# A nanobody on the acidic face of an acetyltransferase

A proline stands out in this site: it sits in a loop beside helices rich in glutamate, and the nanobody's framework gathers around it. The target is a Micrococcales acetyltransferase of the isoleucine patch superfamily, possibly just one domain of it. Every structure and every shift in binding described here comes from computation, not measurement.

Target sequence: MELNDLLTALNAGETITVGSPLHEVMHRTSQEALRITAEINGSYHEPDEVRALLAELTGRPIDPSVTMFPPFRSDFGKNITLGQRIFINSGCSFQDQGGVTIGDDTLIGHNTMLATLNHEMEPARAVVVGSPAHVVRTIDE

Starting nanobody: QVQLVETGGGLVQPGGSLRLSCTASGFTDDSSYMTWYRQAPGKQRELVAVIRVGTDKANYTDSVRGRFTISRDNTKNMVYLQMNSLKPEDTAVYYCNVYGSDSWGQGTQVTVSS

Predicted starting complex, target first:
Amino acid sequence: MELNDLLTALNAGETITVGSPLHEVMHRTSQEALRITAEINGSYHEPDEVRALLAELTGRPIDPSVTMFPPFRSDFGKNITLGQRIFINSGCSFQDQGGVTIGDDTLIGHNTMLATLNHEMEPARAVVVGSPAHVVRTIDE
Amino acid sequence: QVQLVETGGGLVQPGGSLRLSCTASGFTDDSSYMTWYRQAPGKQRELVAVIRVGTDKANYTDSVRGRFTISRDNTKNMVYLQMNSLKPEDTAVYYCNVYGSDSWGQGTQVTVSS
Repeated sequence: MELNDLLTALNAGETITVGSPLHEVMHRTSQEALRITAEINGSYHEPDEVRALLAELTGRPIDPSVTMFPPFRSDFGKNITLGQRIFINSGCSFQDQGGVTIGDDTLIGHNTMLATLNHEMEPARAVVVGSPAHVVRTIDE
Repeated sequence: QVQLVETGGGLVQPGGSLRLSCTASGFTDDSSYMTWYRQAPGKQRELVAVIRVGTDKANYTDSVRGRFTISRDNTKNMVYLQMNSLKPEDTAVYYCNVYGSDSWGQGTQVTVSS
């Protein structure tokens, strides 16, 4: 059982049974996320280094226009998708087992908690705040 | 400007080995991470391995851990990916990257087929 099998199950809303092979994948993925976020949060990193650590956390390339101010927390990481020109302010937590997608031109305010939603909360061109997170306005052009 | 050239791909049987090489020119910052990604047809580009410049600490995606090794040669400004025990699911175009760069090379094709 591998990460893609786990992501397929999580994105379908399936329960991951304790002791199952998928639960072992989920545990290893979570331990990896804890290791990476400890690095992000444990010392100062230049913005390019923060993006490199985010790429390691998500397993995906991170656009150079993405900015994040540590500290940042996630206990999974591999189900986060980030667009372009995103700003994530300090103290944010993404609980992304069910998927977290942040579209282009989105601002995530201080101490925002994005909990797993069934992909129905995919903000773009928005300002997002709070714990639990919510859109406070959209950004018109 | 950063330019990236990947070489070393090819056709190999399951269980075989390949060594990929990446030359990064225009690289000016020792605090960077150097990374290998791969992209199979119809899939998103995924991280394979990363090495932190300066400490040479490496990390790997779970599917390649214990089979692949990322390394650097500071004297040649090169990054390598040693791929052992290759499997058909490792078939992809492999790309290297240096964080802080939005440039990609053409990649090198790895095909694992019996």

Numbering runs sequentially along each chain and follows no antibody scheme. The proline is target P61, met by binder Y37, R45 and W104. Nearby, binder Q44 hydrogen bonds to target R60, and binder L47 makes a backbone hydrogen bond with target G59. The binder's CDRs mostly face the helices.

Replacements are always in the binder. Each design is built on, and compared with, the best so far, called the baseline.

## The CDRs along the acidic helices

Compared with the baseline, the binder carrying Y99F shows a predicted loss of affinity. In CDR3, Y99 rests against target D48, E49 and A52. Phenylalanine keeps the ring and drops the hydroxyl, yet the model can no longer place the binder with confidence. The hydroxyl has no evident hydrogen bond to the target, so the contacts leave this loss unexplained.

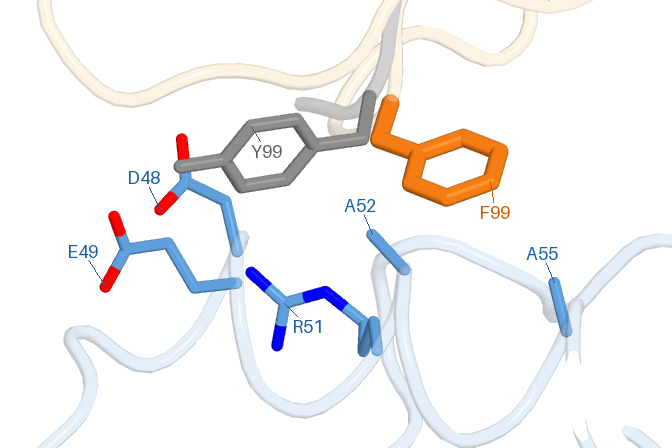
Y99F near target D48, E49 and A52, with the old side chain gray, the new one orange and target residues blue. Dashes in these pictures mark polar contacts in a single prediction; the discussion ignores those that don't recur across predictions.

For N59L, the computed result is lower affinity. N59, in CDR2, hydrogen bonds to target E32 and E56 and also lies against E56. Leucine is similar in size but has no polar group to offer a carboxylate, and no reliable pose emerges. Losing those hydrogen bonds is the likely cost.

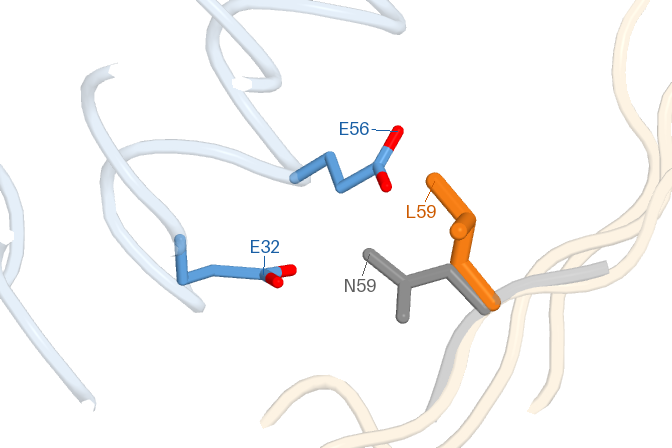
N59L laid onto the earlier pose, beside target E32 and E56.

I read N59I as a predicted loss for binding. Isoleucine also removes the amide that serves target E32 and E56, and it branches close to the backbone. The binder's placement is again uncertain, which suggests that a different hydrocarbon shape cannot stand in for a hydrogen bond donor.

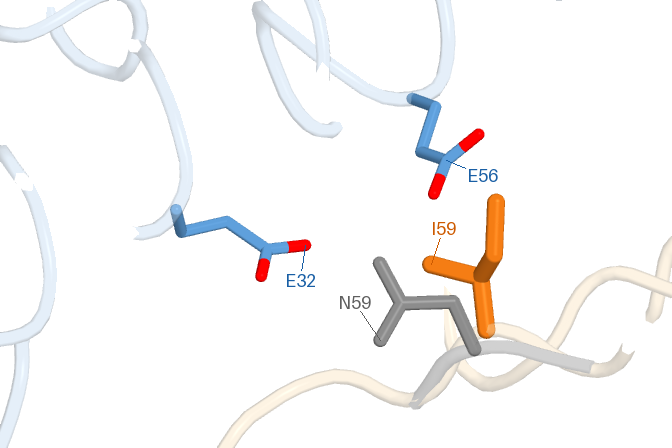
N59I laid onto the earlier pose, beside target E32 and E56.

Once S31T is made, the binder is expected to hold the target more loosely than the baseline does. S31, in CDR1, has no consistent contact with the target, and threonine adds only a methyl group. Even so, the pose becomes unreliable, for reasons the contacts do not reveal.

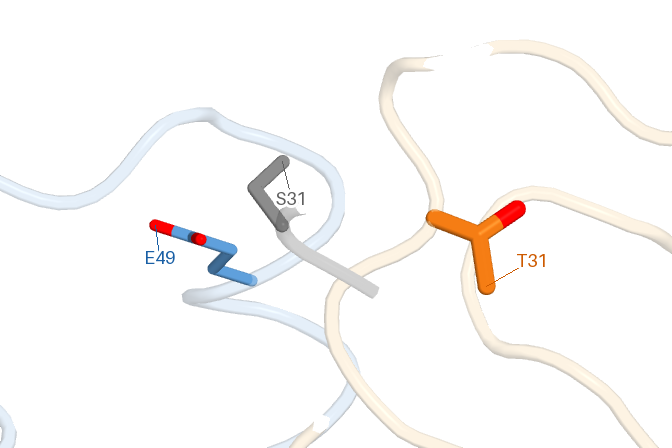
S31T laid onto the earlier pose, near target E49.

Relative to the baseline, R52S lowers the modelled affinity. R52 reaches from CDR2 to form a salt bridge with target E39. Serine is neutral and much shorter, and the design finds no settled position. I infer that the length and positive charge of arginine help locate the binder on this acidic surface.

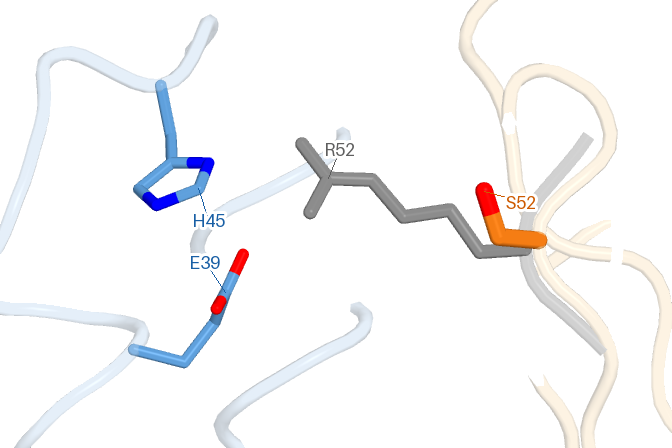
R52S laid onto the earlier pose, with target E39 and H45.

The prediction for N59Y is a drop in affinity. Tyrosine can donate a hydrogen bond, but its hydroxyl sits at the far end of a bulky ring. No trustworthy pose replaces the contacts of N59 with target E32 and E56. The position seems to need a donor of the right reach as well as the right chemistry.

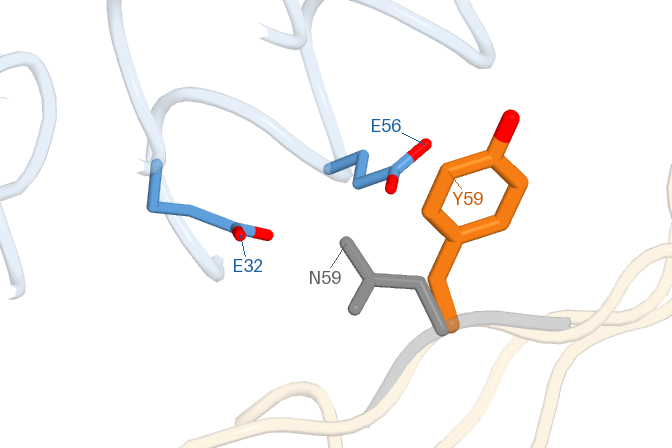
N59Y laid onto the earlier pose, beside target E32 and E56.

As I see the prediction, Y99W is a setback for binding. Tryptophan brings a larger ring system to the spot where tyrosine meets target D48, E49 and A52, and the binder's position is left in doubt. Crowding is possible, although it would not explain the result with the smaller phenylalanine. The starting nanobody remains the baseline.

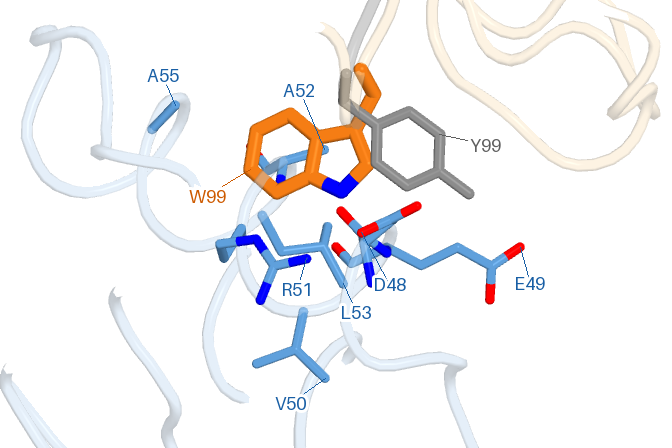
Y99W among target residues including D48, E49, A52 and L53.

## Position 33 and the CDR3 loop

With Y33F in place, the binder is predicted to grip the target more tightly than the baseline does. In CDR1, Y33 lies against target E49, A52 and L53, and phenylalanine keeps the same partners. A52 and L53 form a small nonpolar patch among the acids, where a hydroxyl may give up water without gaining a good hydrogen bond. That is an inference, since the contacts themselves do not change. Y33F becomes the baseline.

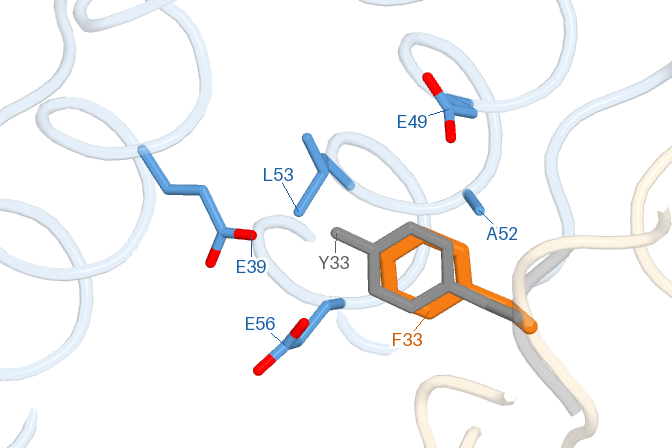
Y33F facing target E49, A52 and L53, with E39 and E56 also drawn.

Against this baseline, the binder carrying D102N shows essentially no change in predicted affinity. D102, in CDR3, touches target P64, and asparagine does the same. A proline ring offers no charge to pair with, so a contact based mainly on shape would plausibly accept either residue. The baseline keeps D102.

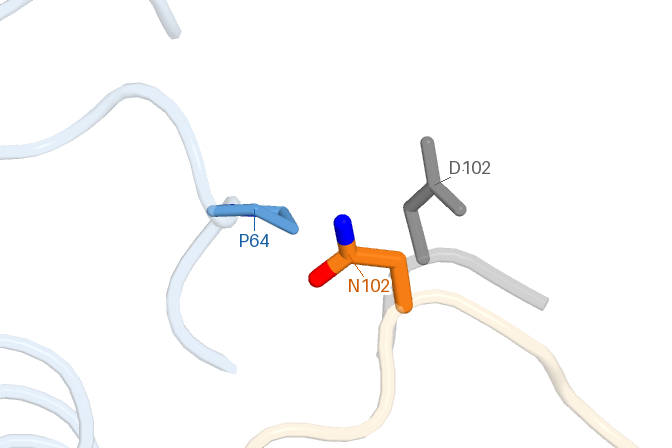
D102N beside target P64.

F33I returns a computed loss of affinity. Isoleucine is hydrophobic too, but it is shorter and branched where phenylalanine lays a flat face against target E49, A52 and L53. The model gives no dependable pose. Hydrophobicity alone appears insufficient, and the ring's shape probably matters.

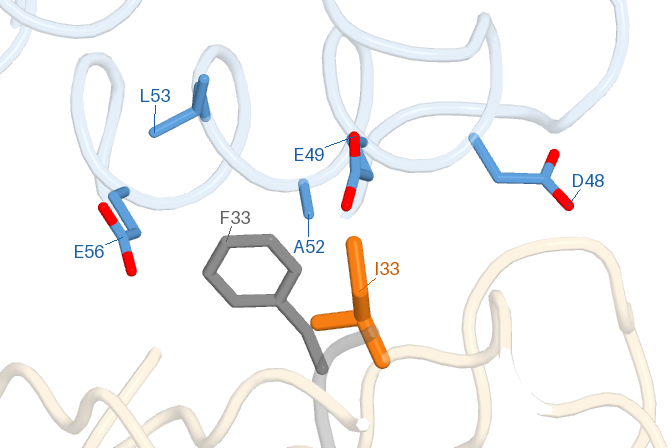
F33I with target D48, E49, A52, L53 and E56.

My reading of Y99R is a predicted gain for binding. In the current baseline, Y99 leans on target D48 and A52. Arginine gives up A52, stays against D48 and forms a salt bridge with it. The charge suits this acidic stretch, but the replacement also removes a rigid ring, and either change could be responsible. The baseline is now Y33F/Y99R.

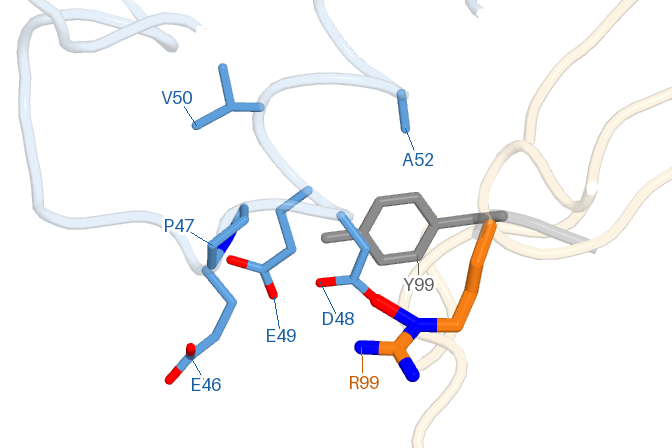
Y99R near target D48, with E46, E49 and A52 among the surrounding residues.

After F33D, the binder's modelled hold on the target is far weaker than the baseline's. F33 here covers target A52 and L53. Aspartate removes the ring and brings a negative charge to that nonpolar patch, close to target E49, and no convincing pose results. Lost packing and charge repulsion probably add together.

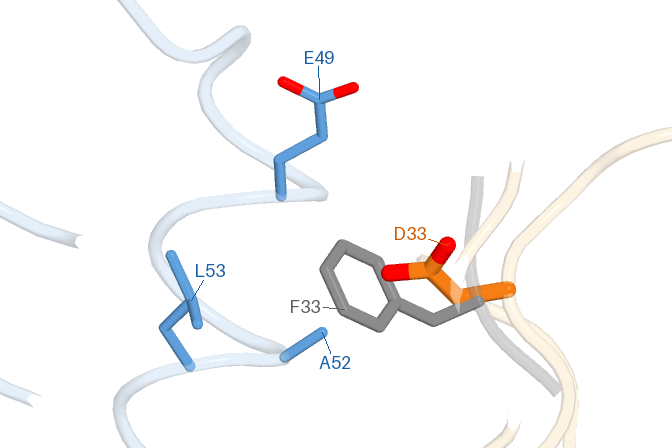
F33D laid onto the earlier pose, with target E49, A52 and L53.

Compared with the baseline, the binder carrying R99A shows a large predicted gain in affinity. Alanine loses arginine's salt bridge to target D48 and simply rests against that residue. The bridge is therefore dispensable in the model, perhaps because an exposed ion pair earns little once water and side-chain freedom are given up.

A small residue may also let the neighbouring loops settle better. Consistent with this, the new design has binder S32 hydrogen bonded to target E49, a contact absent at the start. Size alone does not explain why phenylalanine fares worse than tyrosine, however. The baseline becomes Y33F/Y99A, counting from the starting sequence.

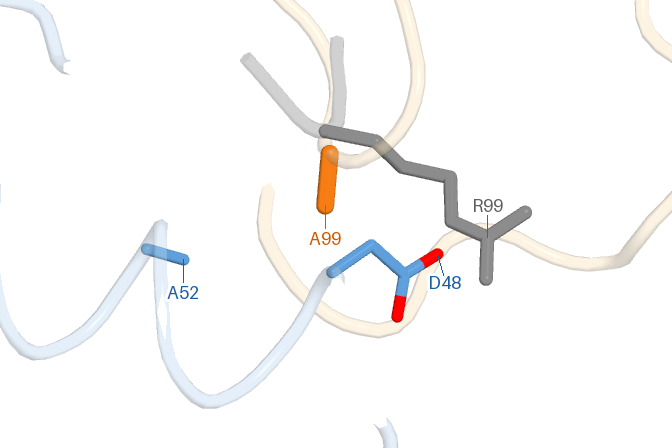
R99A beside target D48 and A52.

For G100A, the computed affinity falls sharply. G100, in CDR3, only grazes target D48. Alanine instead brushes target R51, I62 and P64, and elsewhere binder S32 loses its hydrogen bond to target E49. One added methyl thus has effects beyond its own position. Glycine may permit a backbone shape or a close approach that alanine cannot.

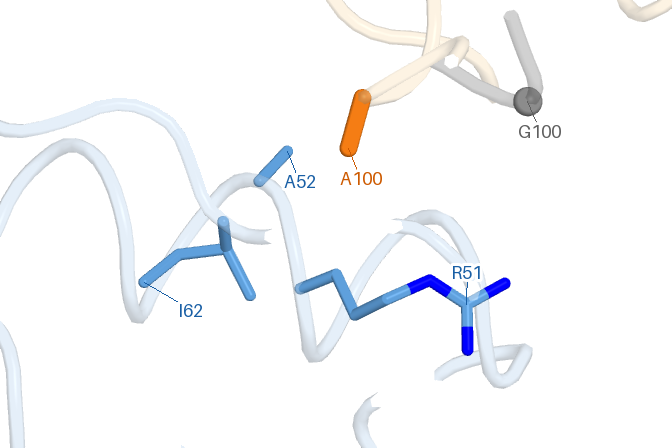
G100A with the old binder laid onto the new pose, near target R51, A52 and I62.

## CDR1 and CDR2 at the glutamates

I take S32D as a heavy predicted loss for binding. S32, in CDR1, sits against target E49 and hydrogen bonds to it. Aspartate exchanges a hydroxyl donor for a carboxylate facing another carboxylate, and the pose can no longer be trusted. Repulsion in place of a hydrogen bond is the natural explanation.

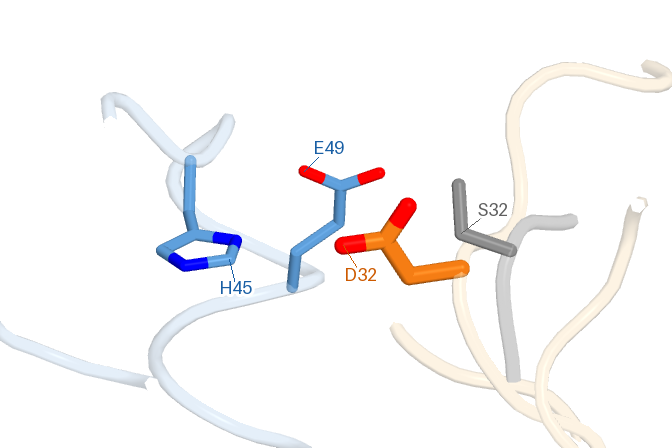
S32D laid onto the earlier pose, with target H45 and E49.

Once R52E is made, the binder is expected to grip far more loosely than the baseline does. In this baseline, R52 forms salt bridges with both target E39 and E56. Glutamate reverses the charge facing those acids, and the model cannot settle on a placement. Together with the serine result, this points to a need for positive charge here.

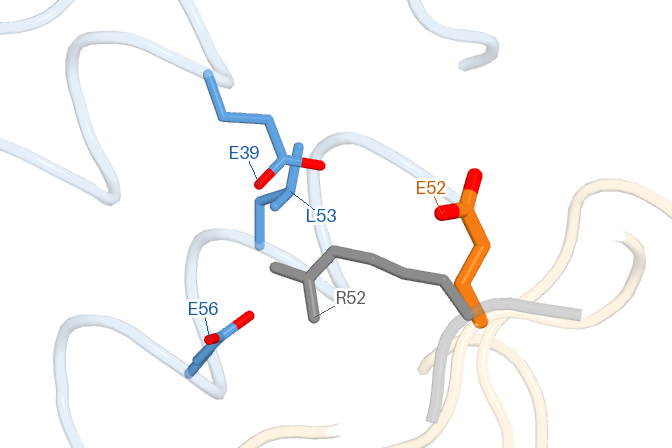
R52E laid onto the earlier pose, with target E39, L53 and E56.

## The whole interface

The best design overall is Y33F/Y99A. It is predicted to bind far better than the starting nanobody, and its modelled interface is confident.

Final nanobody: QVQLVETGGGLVQPGGSLRLSCTASGFTDDSSFMTWYRQAPGKQRELVAVIRVGTDKANYTDSVRGRFTISRDNTKNMVYLQMNSLKPEDTAVYYCNVAGSDSWGQGTQVTVSS

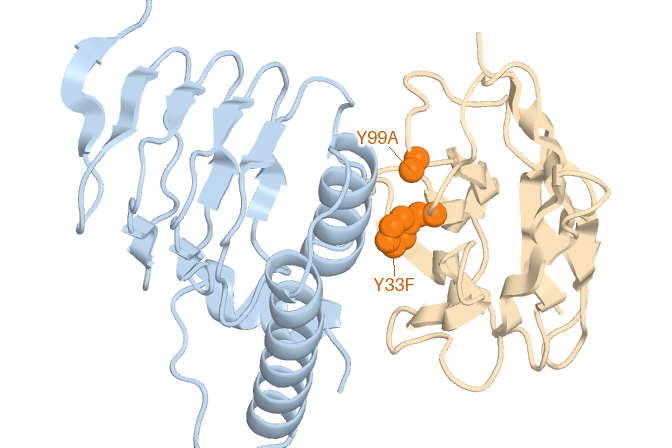
The final complex, with the target pale blue, the binder pale orange and the side chains changed by Y33F/Y99A as orange spheres.

## What this target wants from a binder

At the glutamates, the predictions favor positive charge and compact hydrogen bond donors. Binder R52 pairs with target E39 and E56, binder N59 serves target E32 and E56, and binder S32 serves target E49. Over target A52 and L53, they favor an aromatic ring at binder position 33, with phenylalanine the best of those tried.

In CDR3, they favor small residues: alanine at 99, against target D48, and glycine at 100. Position 102 accepts aspartate or asparagine against target P64.

The framework contacts with target G59, R60 and P61 persist from start to finish, as do binder V50 against target E56 and the salt bridge from binder D62 to target R28. None of those binder residues is varied, so their individual worth is untested.

The predictions argue most strongly against acids at binder positions 32, 33 and 52, and against alanine at 100. They also disfavor hydrocarbon or aromatic side chains at 59, rings at 99, isoleucine at 33, serine at 52 and threonine at 31. An extra salt bridge is no guarantee of better predicted binding, even on so acidic a surface: at position 99, alanine does far better without one.